Mutating a minibinder against a stress-response A/B barrel protein

The target was a stress-response A/B barrel domain-containing protein from the fungal family Lasiosphaeriaceae. Its binding site ran along a largely nonpolar helix near the N terminus and took in the following loop, along with a neighbouring loop and helix from later in the chain.

The target sequence was: MRKIQQRAAKRAAASVATGVMFYLMISNPRSLRTLPVTHAVMIQFNENATAWAIEDACNWMFSLQDSCRHPYSGRPYVSSIACGKDSSPERPEDGPTYVVVAEFETDGEKDYFIHKDPAHLEALREIEPLIEKATVLDYSSGLI

The starting binder, 64 residues long, was: MTKEEKEEALEILEILKEGIQIAKEMIPFVFSDKEDQEEKTKFLDNIEKVLDKIEEKVKKIEPN

Predicted structure:
């Protein structure tokens, strides 16, 4: 009995949200256009990070493509994610640099990934103690 | 208002507020323009505040 009433209330709330979103779409249809965003992080790990810990961090980043999901649709929203060591012939002054690159269809997906996605926030909490220096770059290809 | 009417009104208000919260969370996934997202979120925040005030008034009504 109580589970059936809770399901009906959740369906009603979802219907309200759908109607609200429909209204908002009509109010500014130009904002519905996608603008892909690249989130790139250059990382230098501290002396406590073993090669195994860095490999585990990259593998955790790769898993976020599957585990980061839209809060209501449940669909994956990270278009691609890559992690690797800089192989440039030039030597960085601060030691080896690693790069994590994530791609999104919208700036809003990138903002959700960074600030709210529980899978990403958990990964960041575990990896952050290994990081000495990080530089974040957000851009859309062709916007100069 | 009857006890049943008061309970129904509070239940409807809870559903409306939950729907507004869901919509606020969907905004960044649907709209790409950050300024537009902020304006739409502020609009829904204001509606949520009105619903909170209505709810507080309904809670104070003594049923017949």
């Amino acid at each position: 009995m109580r589970k059936i009433q809770q399901r009906a209330a959740k369906r009603a709330a979802a219907s309200v949200a759908t109607g609200v979103m429909f209204y908002l779409m009509i109010s500014n249809p130009r904002s519905l256009r996608t603008l892909p965003v690249t989130h790139a992080v250059m990382i230098q790990f501290n002396e406590n990070a073993t090669a195994w810990a860095i490999e585990d961090a990259c593998n955790w980043m790769f898993s976020l493509q599957d585990s980061c999901r839209h809060p209501y649709s449940g669909r994956p929203y990270v278009s691609s994610i890559a992690c690797g060591k800089d192989s440039s012939p030039e030597r960085p002054e601060d030691g080896p640099t690693y790069v994590v690159v994530a791609e999104f269809e919208t700036d809003g997906e990138k903002d959700y990934f960074i600030h709210k996605d529980p899978a990403h926030l958990e990964a960041l909490r575990e990896i952050e103690p290994l990081i000495e220096k990080a530089t974040v770059l957000d851009y859309s290809s062709g916007l100069i | 208002m009857t006890k049943e009417e008061k309970e129904e009104a509070l239940e409807i208000l809870e559903i409306l507020k939950e729907g507004i919260q869901i919509a606020k969370e969907m905004i960044p996934f649907v709209f790409s323009d950050k300024e537009d997202q902020e304006e739409k979120t502020k609009f829904l925040d204001n509606i949520e505040k009105v619903l909170d005030k209505i709810e507080e008034k309904v809670k104070k009504i003594e049923p017949n």

None of these binders was made or tested, so every structure and outcome was computed rather than measured.

At the start, the binder's first helix lay along the target helix, from binder Ile15 on target Ala9 to binder Val30 on target Met25. A short binder loop hydrogen-bonded to target Ser31, and the second helix returned over target Val20, Tyr23 and Leu24. Each mutant was made from the running best and compared with it.

The first mutant, D33A with L44R, was predicted to bind far worse. Binder Asp33 had bonded through its backbone to target Ser31, and Leu44, in the second helix, had rested on target Val20. No reliable pose emerged, and the two effects could not be separated.

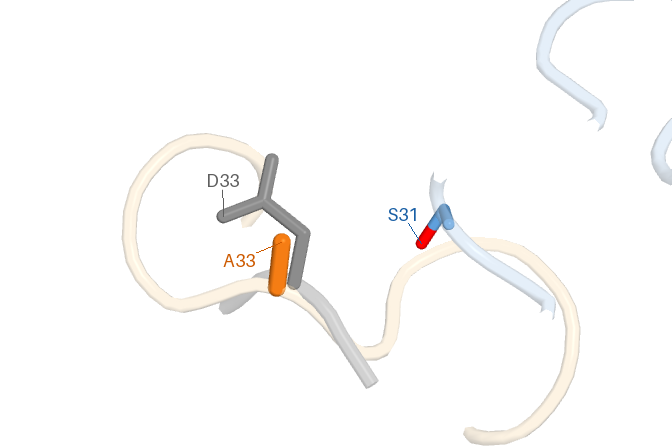
D33A is overlaid on the earlier pose beside target Ser31, with the old side chain gray, the new one orange and the target blue. Only one of the repeated predictions is pictured each time, with dashes for its possible hydrogen bonds; the text counts only contacts that most of the models share.

Q37R with L44E, both in the second helix, was also expected to be a far weaker binder, with no dependable pose. Gln37 had only brushed target Gly108. Both mutants so far put a charge where leucine had met target Val20, suggesting that this patch needed a nonpolar partner.

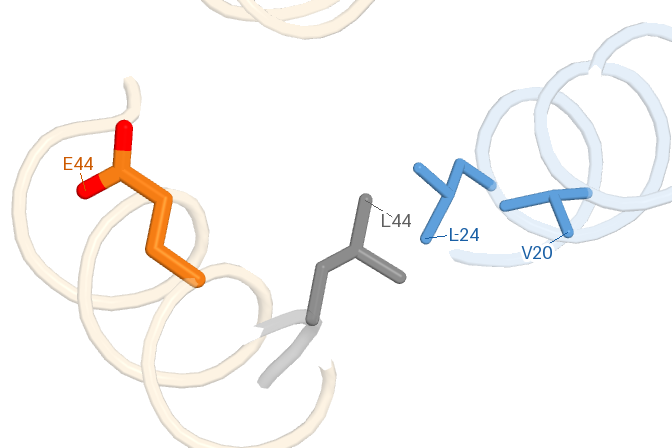
L44E is overlaid on the earlier pose near target Val20 and Leu24.

F29L, near the end of the first helix, was predicted to bind far better. Phenylalanine had contacted target His70, Pro71, Tyr77, Glu109 and Tyr112. Leucine kept Pro71 and Tyr112 and added a backbone hydrogen bond to target Thr106. Binder Ser32 traded a bond with target Ser31 for one with Leu35, so the smaller side chain may have let the loop settle differently. This became the running best.

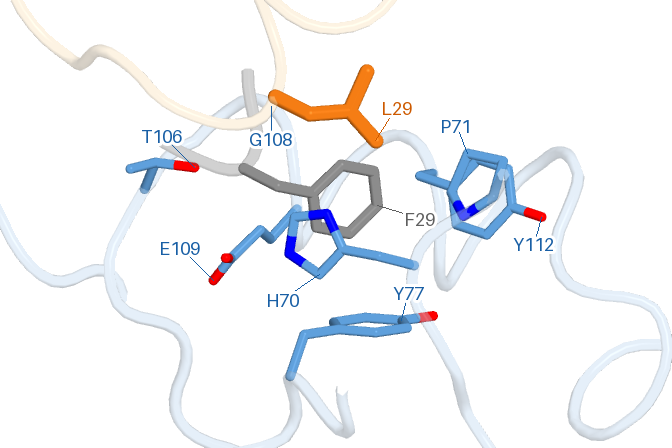
F29L is shown among target His70, Pro71, Tyr77, Thr106 and Tyr112.

Combining I15T with K40Y gave a mutant predicted to bind worse. Threonine lost the contact with target Ala9. In the second helix, tyrosine still reached target Leu24 and Ser31 but lacked lysine's hydrogen bond to the Leu24 backbone. Either loss could have mattered.

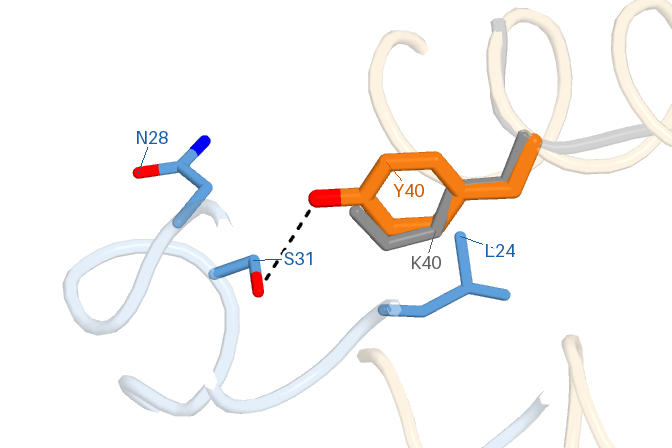
K40Y appears with target Leu24, Asn28 and Ser31.

A much weaker binder was expected from I20V with F43Q. Binder Ile20 had grazed target Val20, while Phe43 had covered target Tyr23 and Leu24. A polar amide would plausibly replace that ring poorly, but the mutant had no trustworthy pose, and neither mutation was tried alone.

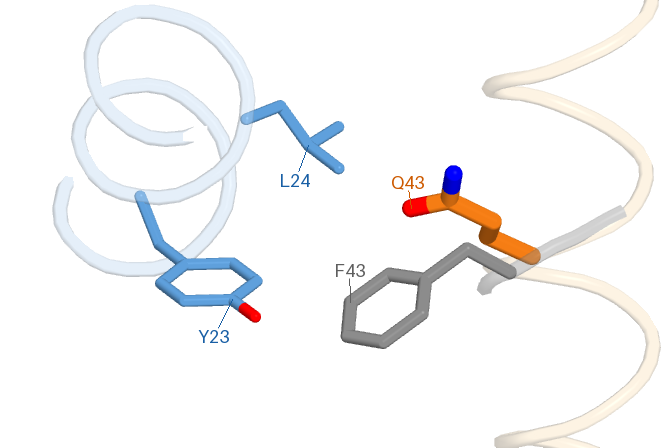
F43Q is shown beside target Tyr23 and Leu24.

V30T was predicted to bind far worse. Valine had sat on target Met21, whereas threonine, similar in shape but carrying a hydroxyl, hydrogen-bonded to target Tyr23. The binder shifted, and its distant Ile15 left target Ala9, Ala12 and Ala13.

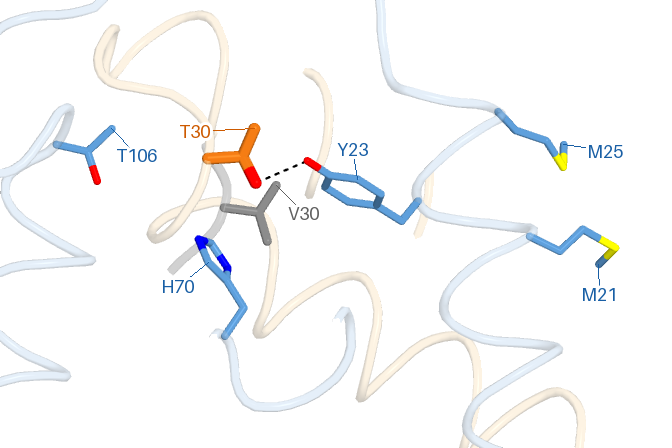
V30T appears with target Met21, Tyr23 and Met25.

Next came G19A with D36E, expected to bind much worse. In the first helix, alanine pressed on target Ala13, Val16 and Ala17, which glycine had scarcely reached. In the second, glutamate touched target Ser31 without aspartate's hydrogen bond. Other first-helix contacts disappeared, perhaps because the added methyl held the helices apart.

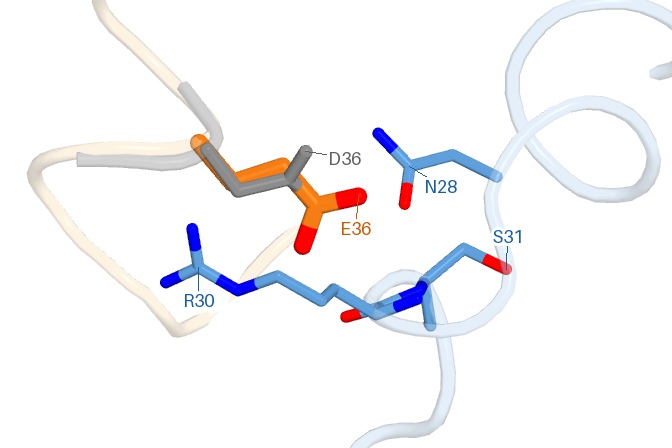
D36E is shown near target Asn28, Arg30 and Ser31.

E11D with I15R, both in the first helix, was expected to be a stronger binder. Position 11 had no lasting target contact in either form, and arginine kept target Ala9 and Ala12 while losing Ala13. These contacts did not explain the gain. Both mutations joined F29L in the running best.

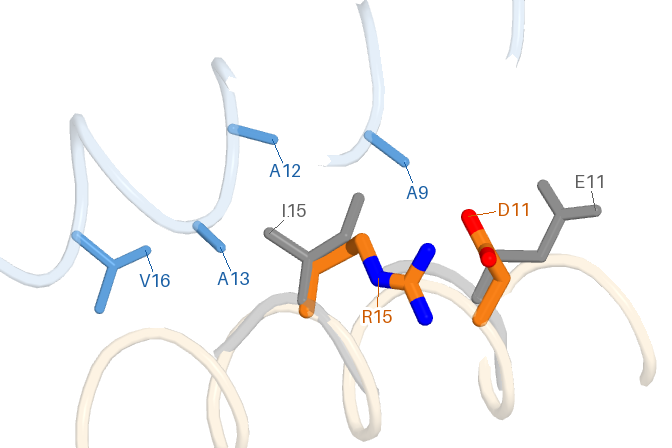
I15R and E11D are shown with target Ala9, Ala12, Ala13 and Val16.

The mutant carrying I20M and I22V was predicted to bind worse. Methionine made firmer contact with target Val20, but valine, a carbon shorter than isoleucine, lost target Ala13 while keeping Ala17 and Tyr72. That loss may have outweighed the gain.

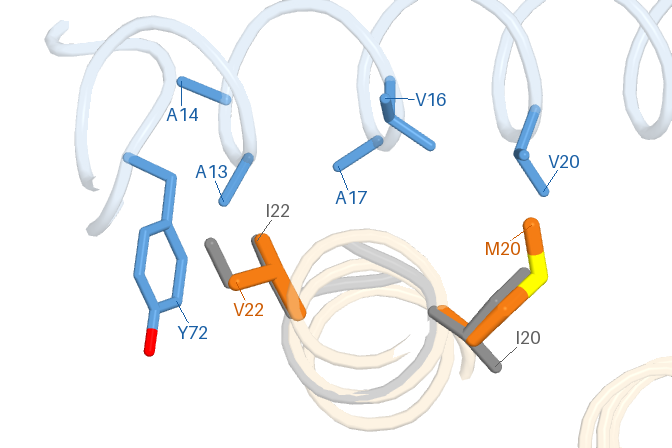
I22V and I20M appear with target Ala13, Ala17, Val20 and Tyr72.

In the binder loop, F31D was expected to give a far weaker binder. The ring had lain against target Met21, Leu24, Met25 and Ser31, and with aspartate no convincing pose was found. A small charged group was probably a poor match for this mostly greasy surface.

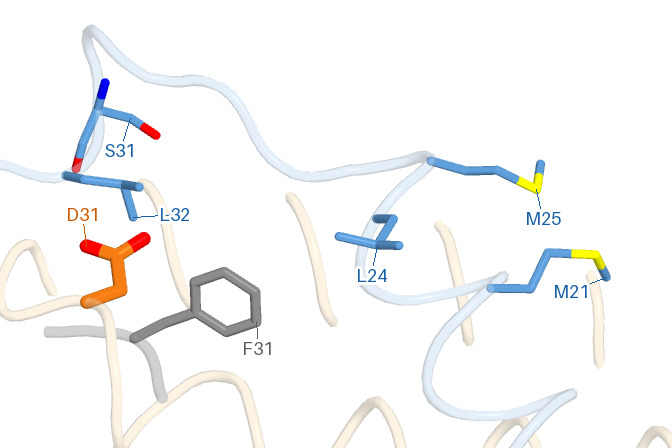
F31D is shown among target Met21, Leu24, Met25 and Ser31.

V30T, tried again on the newer running best, was predicted to bind worse. Here valine had touched target Met21 and Met25, and threonine kept only Met21, consistent with a hydroxyl serving less well than a methyl against methionine.

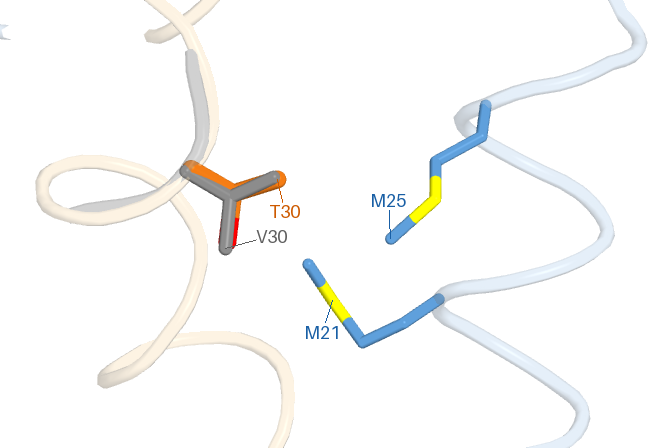
V30T appears beside target Met21 and Met25.

Pairing I22V with V30T was likewise expected to yield a weaker binder. The earlier losses recurred, with position 22 giving up target Ala13 and position 30 giving up target Met25.

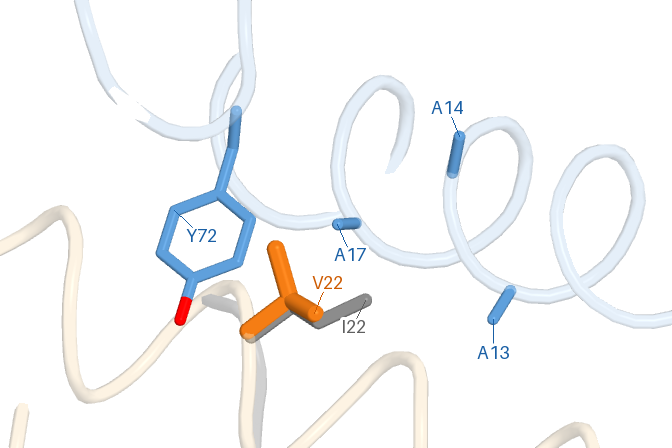
I22V is shown with target Ala13, Ala17 and Tyr72.

I22R with P28N was predicted to bind far worse, and could not be placed reliably. Binder Pro28 had only skimmed target Thr106 and Gly108, whereas Ile22 had bridged target Ala13, Ala17 and Tyr72. A charge in that bridge was a plausible cause, although removing proline could also have altered the backbone.

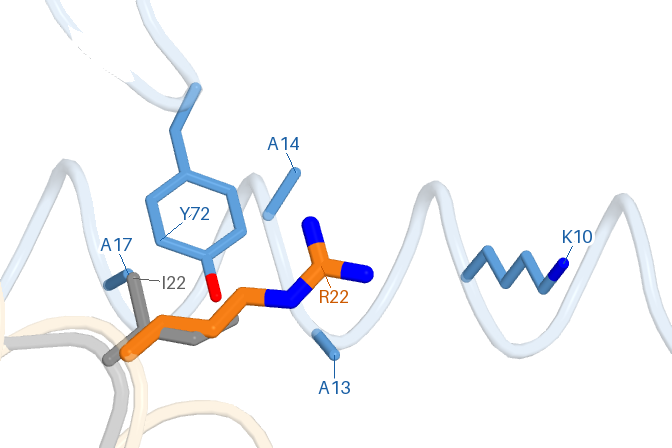
I22R appears near target Lys10, Ala13, Ala17 and Tyr72.

L29Y with V30T was predicted to bind better. Tyrosine left target Pro71 and Thr106 to lie against Asp111, Tyr112 and Lys116, a partly charged surface that may suit a ring with a polar tip. Threonine held both target Met21 and Met25 and made a backbone hydrogen bond to target Arg33. Binder Ile22 and Met26 picked up target Pro71, although binder Glu25 lost target Tyr72. Since V30T alone had been unfavourable on the same running best, the gain pointed to L29Y. Both mutations were carried forward.

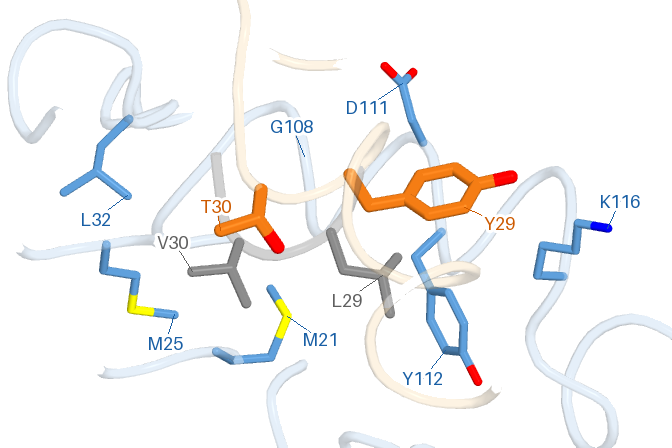
L29Y and V30T are shown with target Met21, Met25, Asp111, Tyr112 and Lys116.

A far weaker binder was predicted for M26Q with K40R. Binder Met26 had nestled among target Met21, Pro71, Tyr72 and Tyr112, while Lys40 had lain on target Leu24 and bonded to Ser27. Glutamine may have been too polar for that cluster, but the pose was uncertain and arginine could have contributed.

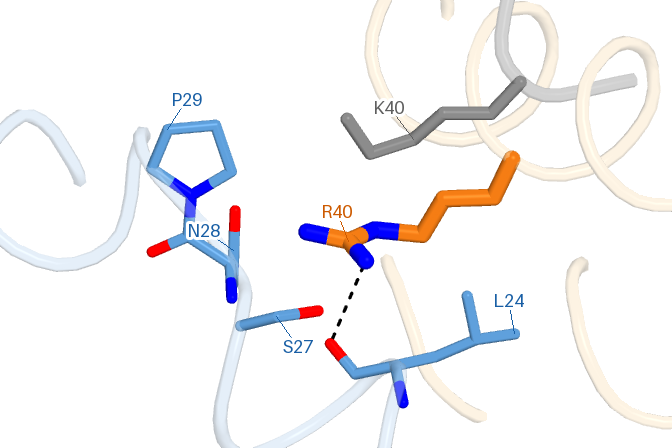
K40R appears with target Leu24, Ser27 and Asn28.

L44R by itself was expected to bind far worse, again without a credible pose. This isolated what the first two mutants had suggested: replacing the leucine on target Val20 with a charged residue could be enough to undo the modelled interface.

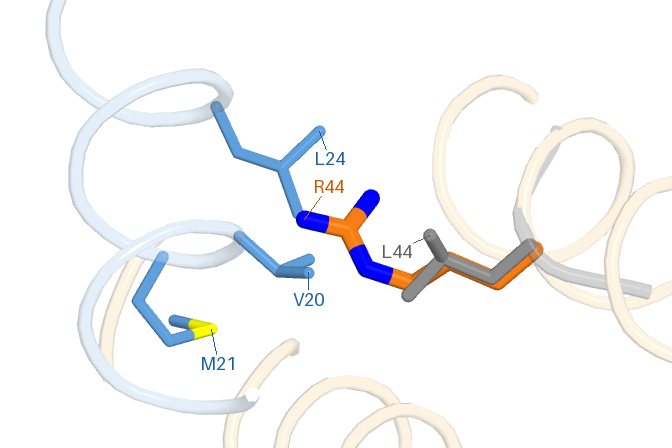
L44R is overlaid on the earlier pose near target Val20, Met21 and Leu24.

N46D, in the second helix, was predicted to bind about as well as the running best. Neither side chain made sustained contact with the target, and the mutation was not kept.

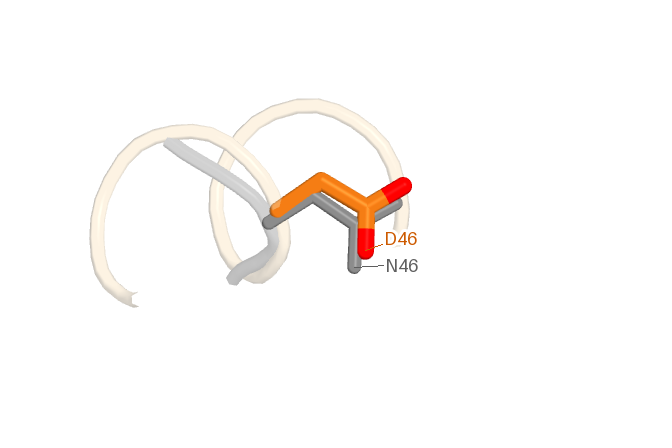
N46D is shown with no target residue close enough to draw.

With R15A and G19A, the mutant was expected to be a much weaker binder and had no clear pose. Arg15 had rested on target Ala9 and Ala12, and Gly19 had faced target Ala13, Val16 and Ala17. Both mutants containing G19A fared badly, hinting at crowding, though it was never tried alone.

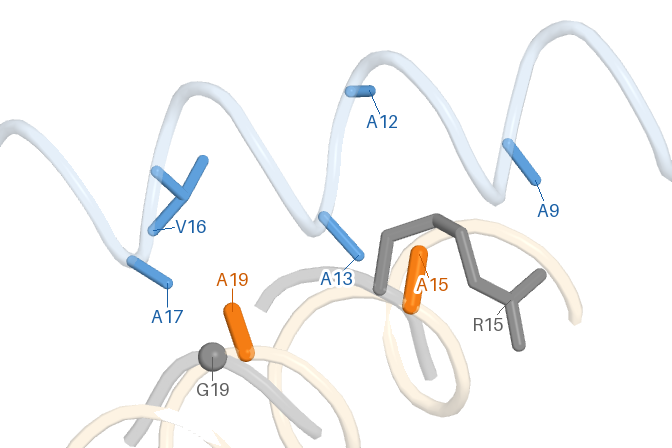
R15A and G19A appear with target Ala9, Ala12, Ala13, Val16 and Ala17.

R15N with I22H was predicted to bind far worse. Asparagine preserved the contacts with target Ala9 and Ala12, but histidine kept only Tyr72, losing Ala13, Ala17 and Pro71. The flat, more polar ring at position 22 was therefore the likelier cause.

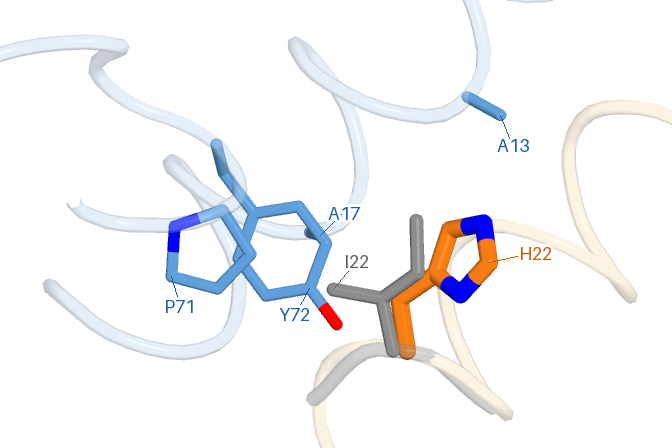
I22H is shown with target Ala13, Ala17, Pro71 and Tyr72.

The overall best carried E11D, I15R, F29Y and V30T. It was predicted to bind far better than the start, with a confidently modelled interface.

Its sequence was: MTKEEKEEALDILERLKEGIQIAKEMIPYTFSDKEDQEEKTKFLDNIEKVLDKIEEKVKKIEPN

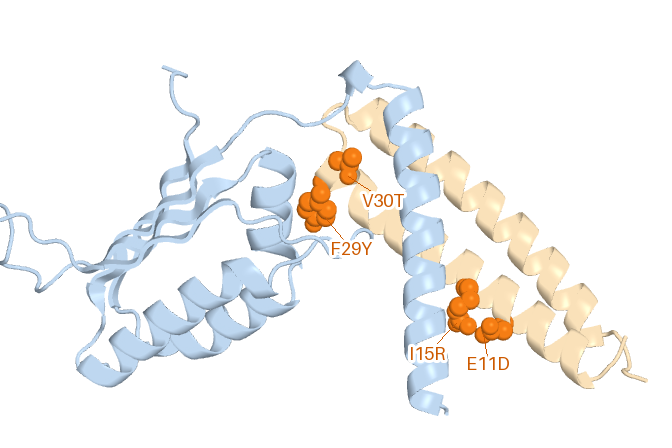
The final complex is shown with the target pale blue, the binder pale orange and the side chains that differ from the start as orange spheres.

So what did this target want from a binder? The predictions favoured nonpolar side chains along its helix, most clearly binder Phe31 on target Leu24 and Met25, and binder Leu44 on target Val20. Paired mutations also supported keeping binder Ile22, Met26 and Phe43, and leaving Gly19 small. At binder position 29, leucine beat phenylalanine, and tyrosine beat leucine when Thr30 was present. Polar contacts gathered around target Ser31, which hydrogen-bonded to binder Ser32, Asp33 and Asp36, and arginine was accommodated at binder position 15. The predictions argued against charge at binder positions 31 and 44, against threonine at 30 without Tyr29, and, less directly, against shorter or more polar side chains at 22.